# Fitting a nanobody to a winged helix domain

How do you cover a greasy patch bordered by charges of both signs? Burying nonpolar surface is favourable, but a charged group that loses its water needs a new partner. This is the problem posed by a site on a winged helix DNA-binding domain-containing protein from Alphaproteobacteria.

Target sequence: MVSDMTEEQPDRIIHQPVRTRIMAALFPLDPGAMLEFRDLKILTGASDGNLGGHITALEKARYIEVIKDFKAKRPRTRLMLSAEGRKAFDAYRTFLRALLDDGG

Starting nanobody (VHH): QVQLVESGGGLVQAGGSLRLSCAASGFEIGKYLNAWYRQAPGKEREWVAAIFGSDSPPKYADSVKGRFTISRDNAKNTVYLQMNSLKPEDTAVYYCYVGGKGKYWGQGTQVTVSA

Predicted complex (target, then binder):
Amino acid sequence: MVSDMTEEQPDRIIHQPVRTRIMAALFPLDPGAMLEFRDLKILTGASDGNLGGHITALEKARYIEVIKDFKAKRPRTRLMLSAEGRKAFDAYRTFLRALLDDGG
Amino acid sequence: QVQLVESGGGLVQAGGSLRLSCAASGFEIGKYLNAWYRQAPGKEREWVAAIFGSDSPPKYADSVKGRFTISRDNAKNTVYLQMNSLKPEDTAVYYCYVGGKGKYWGQGTQVTVSA
């Protein structure tokens, strides 16, 4: 039986410089641990709007959970890695390792 | 109980060097975001340097790039800030910060750079 070759592709939601950095920062944390929006600004160097858009993309994919509330009447946004996101990033890491290995 | 203790601050002449240490207890510091912040008199606390996980390169504020180096020794559960070519503008209280396990700050250590 001959099947169509389907090349494994990187997760297109994760495979973007800013989103990869967000996932990589959350992945080693203990379950339920959260980073704040300001922590991610430092990590990524992204503008508020750009970072917000990437966070929304990850949330829509269900890879992160976003908690918006207030602290001392100032908006606060916190992020944690979801179970789906952990699984997806682990698969993404495996894909990258396989891609970077060479036959020589 | 989580505790962060900074040390290594002091008085130094411009052009000199200092090495700050932040010893953590009650958790494994290497699993989390580790950062240094500083606060000069009359100013808001500002970010200086950060180190994320084991595989990410350190990040630095533009004002300290090339002069400061953040590093971590997981066996000693300690984060360091090597500060070279110090300038009077670097004078501040320096704070160790950990993000991800909650939000924790050390007590701060004073760095004073004389002209």
């Amino acid at each position: 039986m001959v099947s169509d070759m389907t090349e494994e592709q990187p997760d297109r939601i994760i495979h973007q410089p800013v989103r990869t950095r967000i996932m990589a920062a959350l992945f080693p944390l203990d379950p339920g641990a959260m980073l704040e929006f300001r922590d991610l600004k430092i990590l990524t160097g992204a503008s508020d709007g750009n970072l917000g858009g990437h966070i929304t993309a990850l949330e829509k994919a269900r890879y992160i959970e976003v908690i918006k509330d207030f602290k001392a009447k100032r908006p606060r946004t916190r992020l944690m890695l979801s179970a789906e996101g952990r699984k997806a990033f682990d698969a993404y890491r495996t894909f990258l390792r396989a891609l970077l290995d060479d036959g020589g | 109980q989580v505790q962060l203790v900074e040390s290594g601050g002091g008085l130094v002449q411009a052009g000199g060097s200092l090495r700050l240490s932040c010893a953590a207890s009650g958790f494994e510091i290497g699993k989390y975001l580790n950062a240094w912040y500083r606060q000069a008199p009359g100013k808001e606390r500002e970010w200086v340097a950060a180190i994320f996980g084991s595989d990410s390169p350190p990040k630095y504020a533009d004002s300290v790039k090339g002069r400061f180096t953040i590093s971590r020794d997981n066996a000693k559960n300690t984060v360091y800030l090597q500060m070279n070519s110090l300038k009077p503008e670097d004078t501040a209280v320096y704070y160790c910060y950990v993000g991800g396990k909650g939000k924790y700050w050390g007590q701060g250590t004073q760095v004073t750079v004389s002209a």

Numbering is sequential along each chain and follows no antibody scheme. On the target, A25, L29, I42 and L43 offer nonpolar surface, D30, E36 and D39 are acidic, and R21, R38, K71, R76 and R78 are basic.

Every structure here is modelled, and every binding verdict is a prediction from those models, not a measurement. Each mutant is built on and compared with the current lead, initially the starting nanobody.

## Y97L/G100A

Is predicted binding diminished in the Y97L/G100A mutant?

Result: Yes, greatly. In the current lead's CDR3 loop, Y97 lies against target D39 and hydrogen-bonds to it, while G100 pairs backbone to backbone with target M34. Leucine lacks the hydroxyl, a possible cause, but the mutant cannot be placed reliably.

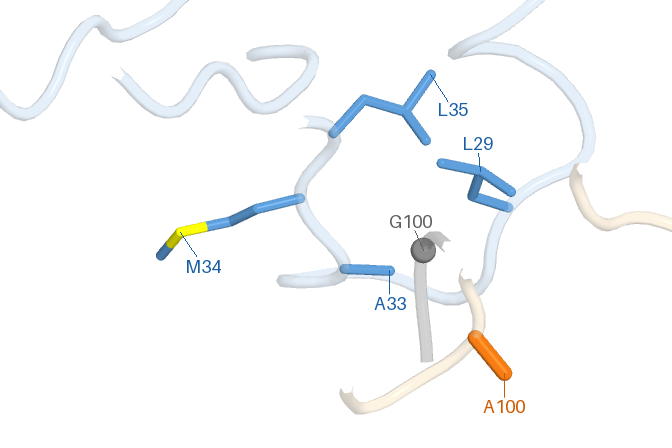
G100A overlaid on the earlier pose near target M34 and L35, with the old residue gray, the new orange and the target's blue. The close-ups each come from a single predicted structure, whose polar contacts are dashed; the description keeps to bonds found in a majority of the models.

## Y97Q/G100L

Would Y97Q/G100L be expected to outcompete the current lead?

Result: No, it would plausibly lose badly. The same contacts with target D39 and M34 are at stake, and no dependable pose emerges. Glutamine can donate hydrogen bonds but has no ring to pack, though either substitution could be responsible.

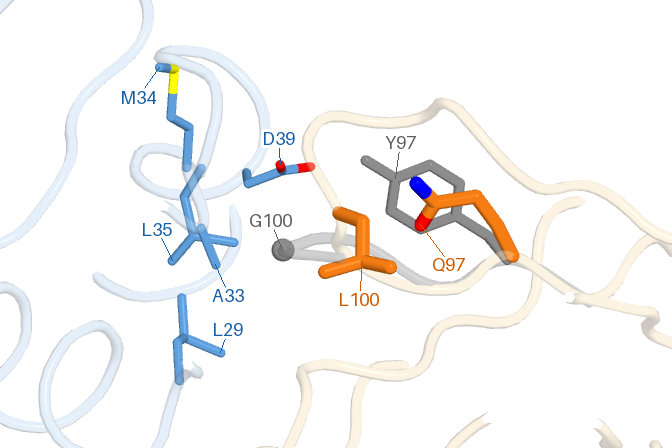
Y97Q/G100L overlaid on the earlier pose near target M34, L35 and D39.

## G99P/G100K

Is G99P/G100K bad news for predicted binding?

Result: Yes, very bad. Binder G99 only grazes target L35, beside the backbone bond from G100 to target M34. Proline restricts the backbone and may distort this loop, but the mutant's position is too uncertain to tell.

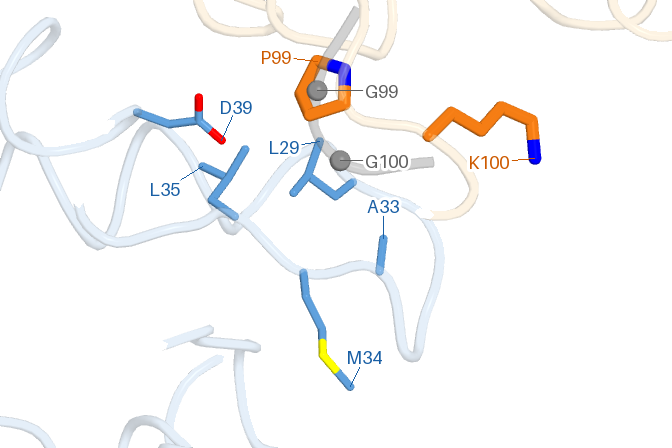
G99P/G100K overlaid on the earlier pose near target M34, L35 and D39.

## F52Y/Y97W

Does F52Y/Y97W hurt or help modelled binding?

Result: It hurts severely. Binder F52 in CDR2 rests on target L43, and binder Y97 engages target D39. Both stay aromatic, yet no convincing complex forms. A hydroxyl on nonpolar surface or an oversized ring beside the aspartate might be the trouble.

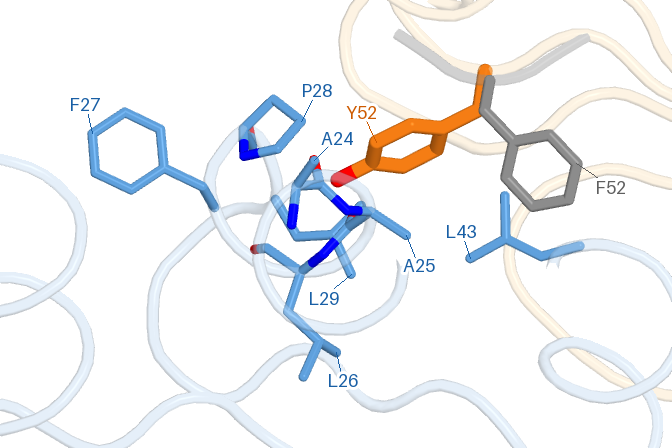
F52Y overlaid on the earlier pose near target A25, L29 and L43.

## G99F

What's the verdict on G99F?

Result: Unfavourable, with far weaker predicted binding. Replacing the glycine that brushes target L35 is enough to leave the pose unresolved, which suggests there is no room here for a large ring.

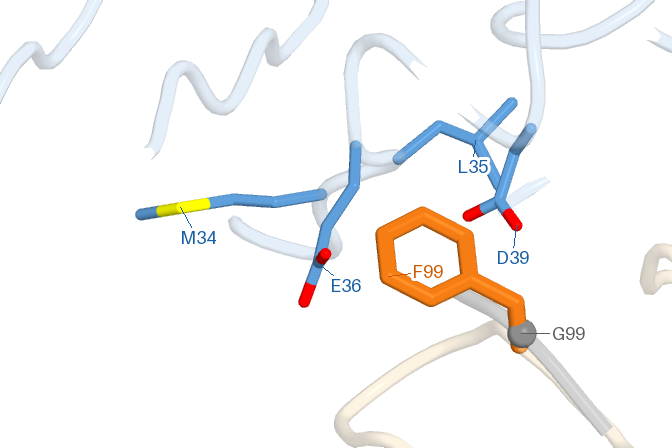
G99F overlaid on the earlier pose near target L35, E36 and D39.

## K31N/K59F

Does K31N/K59F raise, lower or preserve predicted binding?

Result: It lowers it sharply. Binder K31 in CDR1 forms a salt bridge with target D30, while K59 in CDR2 touches target L43 near the like-charged R21. Losing the bridge may outweigh any relief of repulsion, although no trustworthy pose confirms this.

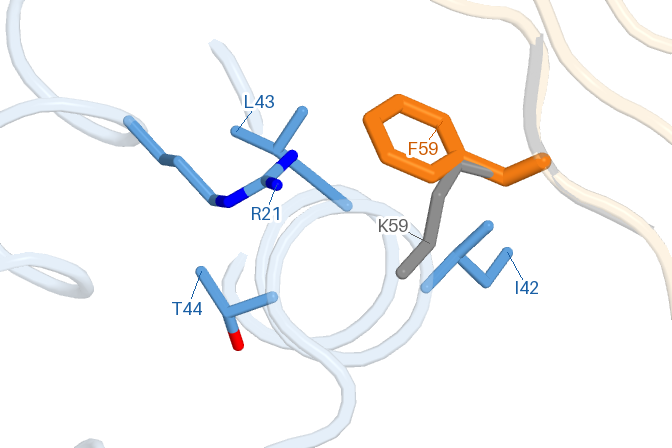
K59F overlaid on the earlier pose near target R21, I42 and L43.

## L33V/Y97F

Is computed binding diminished by L33V/Y97F?

Result: Yes, heavily. Binder L33 in CDR1 and Y97 both press against target D39. Valine is shorter and phenylalanine lacks the hydroxyl, so the aspartate may lose both cover and a polar partner. The mutant's own contacts are uncertain.

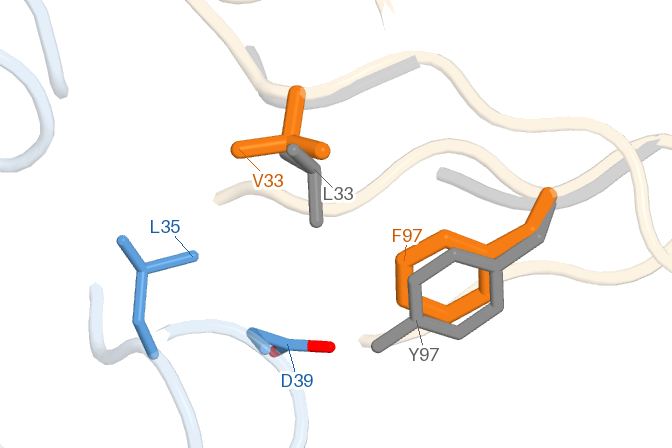
L33V/Y97F overlaid on the earlier pose near target L35 and D39.

## K31Y

Would K31Y outcompete the current lead?

Result: No, it is predicted to lose by a wide margin. Tyrosine cannot replace the salt bridge to target D30, and the nanobody finds no settled position. This lone substitution suggests that the charge pair matters, as K31N/K59F also hints.

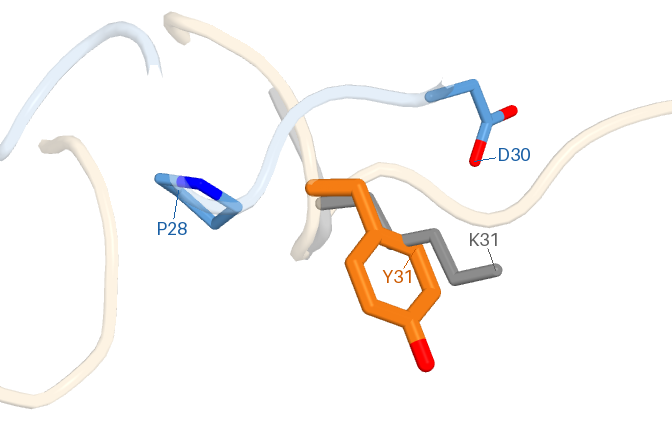
K31Y overlaid on the earlier pose near target P28 and D30.

## K103V

Is K103V bad news for modelled binding?

Result: No, it is good news, and this mutant becomes the current lead. Binder K103 in CDR3 bridges to target E36 but sits near the positive R38 and K71. Valine simply packs against E36, and binder F52 gains contact with target A25. The salt bridge apparently does not repay the repulsion around it.

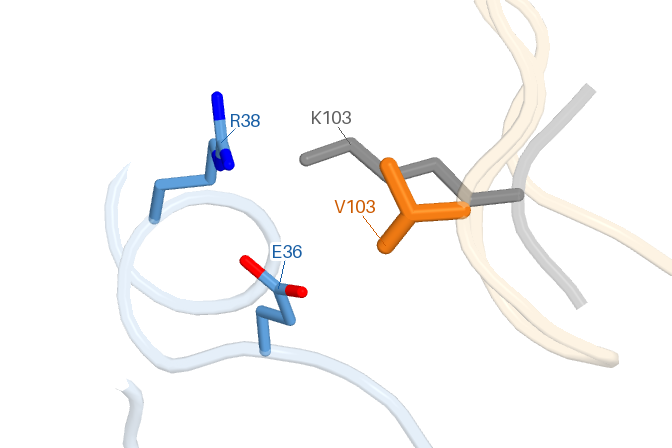
K103V beside target E36 and R38.

## G102D/V103S

Does G102D/V103S hurt or help predicted binding?

Result: It helps, and both substitutions are kept. Binder S103 hydrogen-bonds to target E36 where valine only packs, plausibly because a neutral hydroxyl suits the carboxylate without repelling nearby cations. Binder position 102 has no persistent contact before or after, so its share is unclear.

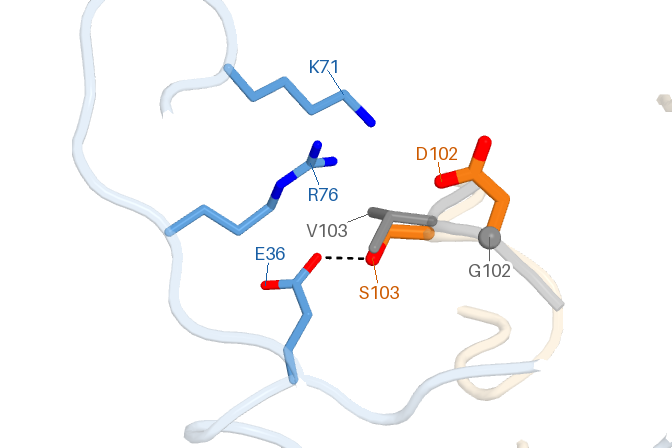
G102D/V103S with target E36, K71 and R76.

## F52L/K59Q

What's the verdict on F52L/K59Q?

Result: Unfavourable, with weaker predicted binding. Binder L52 keeps target A25 and L43 but loses L29, as does binder Y32. Binder K59 lies along target I42 and L43, whereas Q59 merely skims I42. New salt bridges from binder D102 to target K71 and R76 seem not to offset the lost packing.

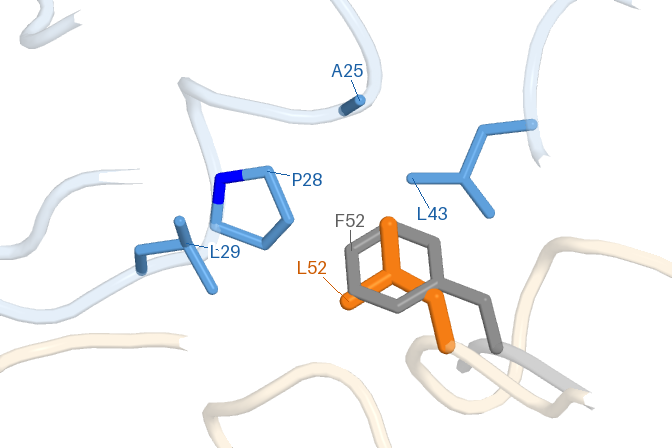
F52L with target A25, L29 and L43.

## L33F/G99S

Does L33F/G99S raise, lower or preserve computed binding?

Result: It raises it greatly, and this mutant becomes the current lead. Binder L33 reaches only target D39, but F33 also covers I42 and L43. Binder S99 turns a glancing contact with D39 into a hydrogen bond. Elsewhere, binder D102 bridges to target K71 and R76, and binder K101 gains a backbone hydrogen bond to target R78. A ring for the nonpolar patch and a small donor for the acid both make sense, but their contributions cannot be separated.

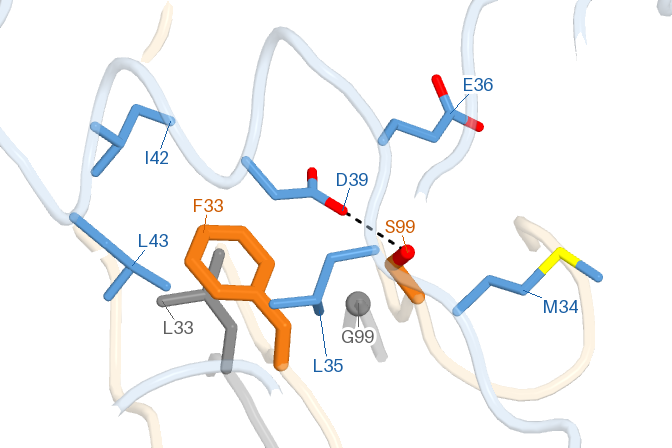
L33F/G99S with target D39, I42 and L43.

## F52V

Is predicted binding diminished in the F52V mutant?

Result: Yes, diminished. Binder F52 spans target A25, L29 and L43, while valine misses A25. Binder K59 also loses target I42, though it escapes R21, and binder K31 and Y32 gain contacts with target D30 and A33. As with leucine, a smaller residue seems unable to cover the patch.

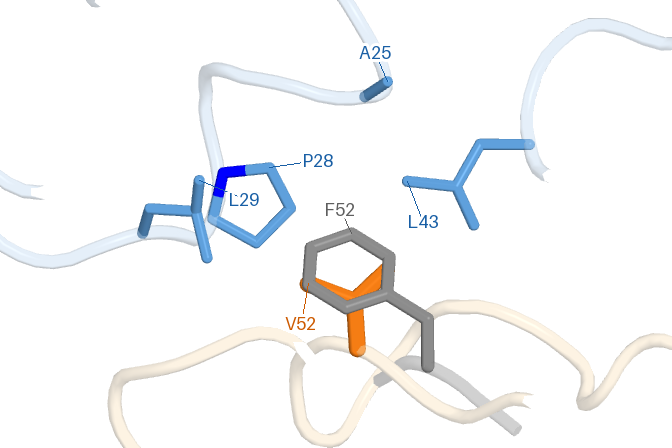
F52V with target A25, L29 and L43.

## S56G/K101R

Would S56G/K101R be expected to outcompete the current lead?

Result: Plausibly not; they look evenly matched, and the lead stays. Binder position 56 in CDR2 makes no lasting contact either way. Binder R101 keeps the backbone hydrogen bond to target R78, which presumably depends little on the side chain.

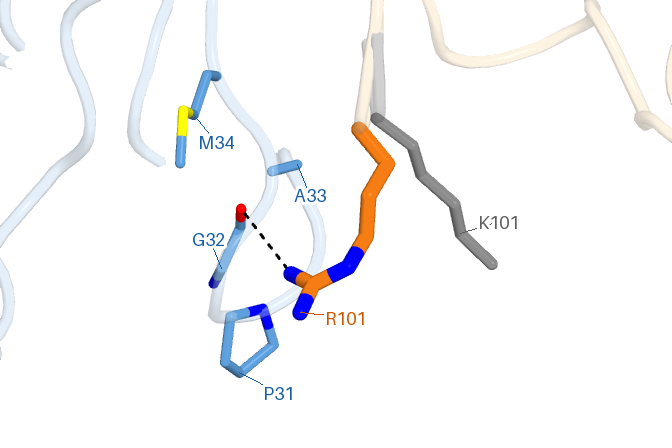
K101R near target P31, G32, A33 and M34.

## D102N/S103L

Is D102N/S103L bad news for predicted binding?

Result: Yes, very bad. Neutral N102 gives up the salt bridges to target K71 and R76. Binder L103 only packs against target E36, without serine's hydrogen bond to it or the backbone bond to K71. Binder K101 also releases target R78, so the cost probably reflects the loss of this whole polar network.

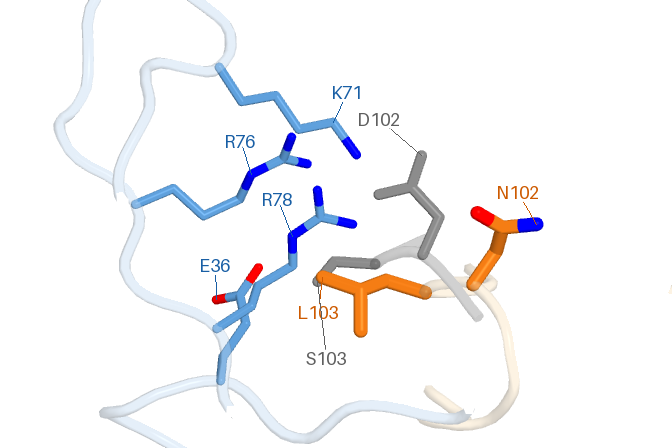
D102N/S103L with target E36, K71, R76 and R78.

## Y32F/S103G

Does Y32F/S103G hurt or help modelled binding?

Result: It hurts badly. Binder Y32 lightly touches target D30 and A33, and F32 settles against A33. However, G103 loses the bonds to target E36 and K71, and binder S99 loses its bond to target D39. Those losses are a likely cause, though neither substitution is tested alone.

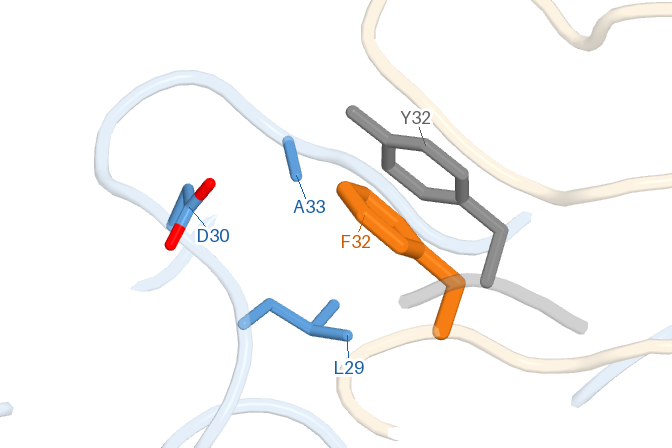
Y32F with target L29, D30 and A33.

## G100I

What's the verdict on G100I?

Result: Neutral. Predicted binding is about the same, and the substitution is not kept. The backbone bond to target M34 survives, while added contacts with target G32, L35 and K71 bring no evident benefit. This tolerance hints that the earlier G100 mutants suffer from their accompanying substitutions, although the lead has since changed.

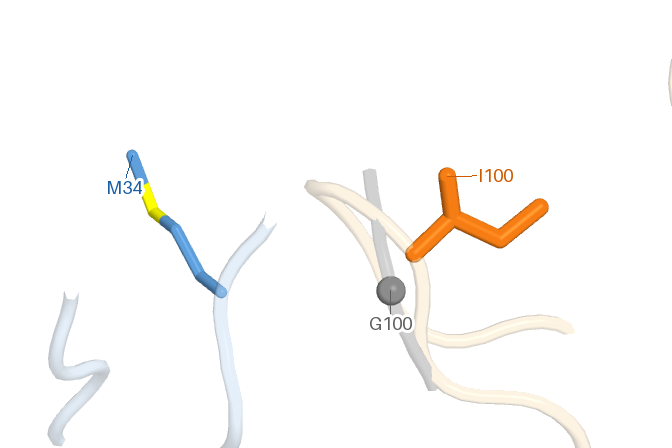
G100I beside target M34.

## F33L/D102E

Does F33L/D102E raise, lower or preserve predicted binding?

Result: It lowers it steeply. Leucine keeps target D39 but loses I42 and L43, and binder F52 and K59 slip off target L29 and I42, respectively. The longer E102 bridges to target R76 and R78 instead of K71 and R76. Thinner packing, shifted charge pairs or both may be responsible.

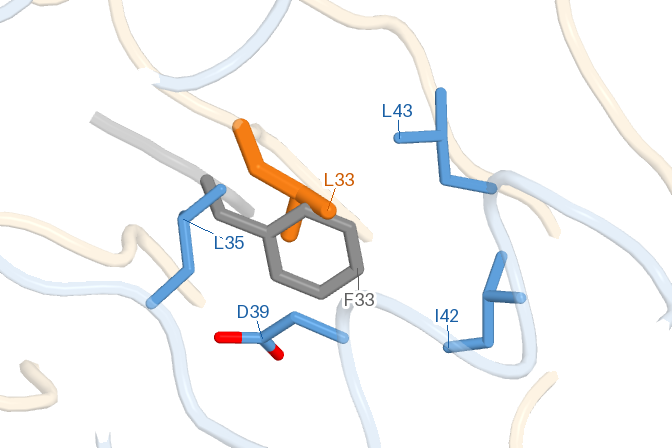
F33L with target D39, I42 and L43.

## What this target wants

The best design carries L33F/G99S/G102D/K103S. Its interface is modelled with confidence, and its predicted binding is far better than that of the starting nanobody.

Final sequence: QVQLVESGGGLVQAGGSLRLSCAASGFEIGKYFNAWYRQAPGKEREWVAAIFGSDSPPKYADSVKGRFTISRDNAKNTVYLQMNSLKPEDTAVYYCYVSGKDSYWGQGTQVTVSA

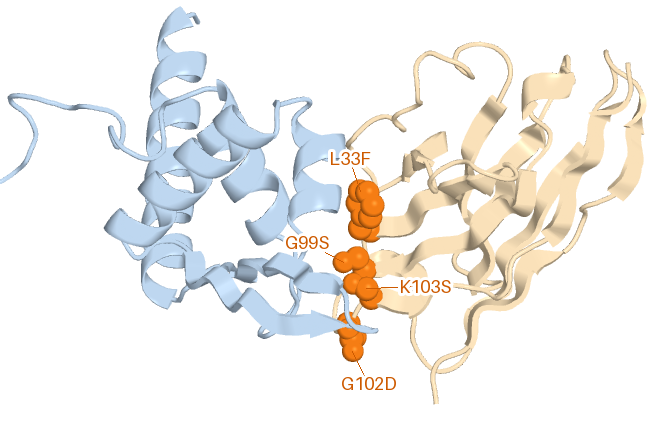
The final complex, with the target pale blue, the binder pale orange and the side chains that differ from the start as orange spheres.

The predictions favour broad nonpolar cover, with binder F33 over target I42 and L43 and binder F52 across target A25, L29 and L43, supported by binder W47 and K59. They also favour partners for the surrounding charges: positive K31 for target D30, the hydroxyls of Y97 and S99 for target D39, small neutral S103 for target E36, and negative D102 for target K71 and R76. Binder positions 100 and 101 make backbone hydrogen bonds and tolerate isoleucine and arginine, respectively.

Single substitutions argue against a bulky ring at binder position 99, a small residue at 52, loss of the charge at 31, and lysine at 103 near the target's own cations. Paired substitutions suggest, less directly, that a design should avoid replacing Y97, shrinking F33 or stripping the polar contacts from D102 and S103.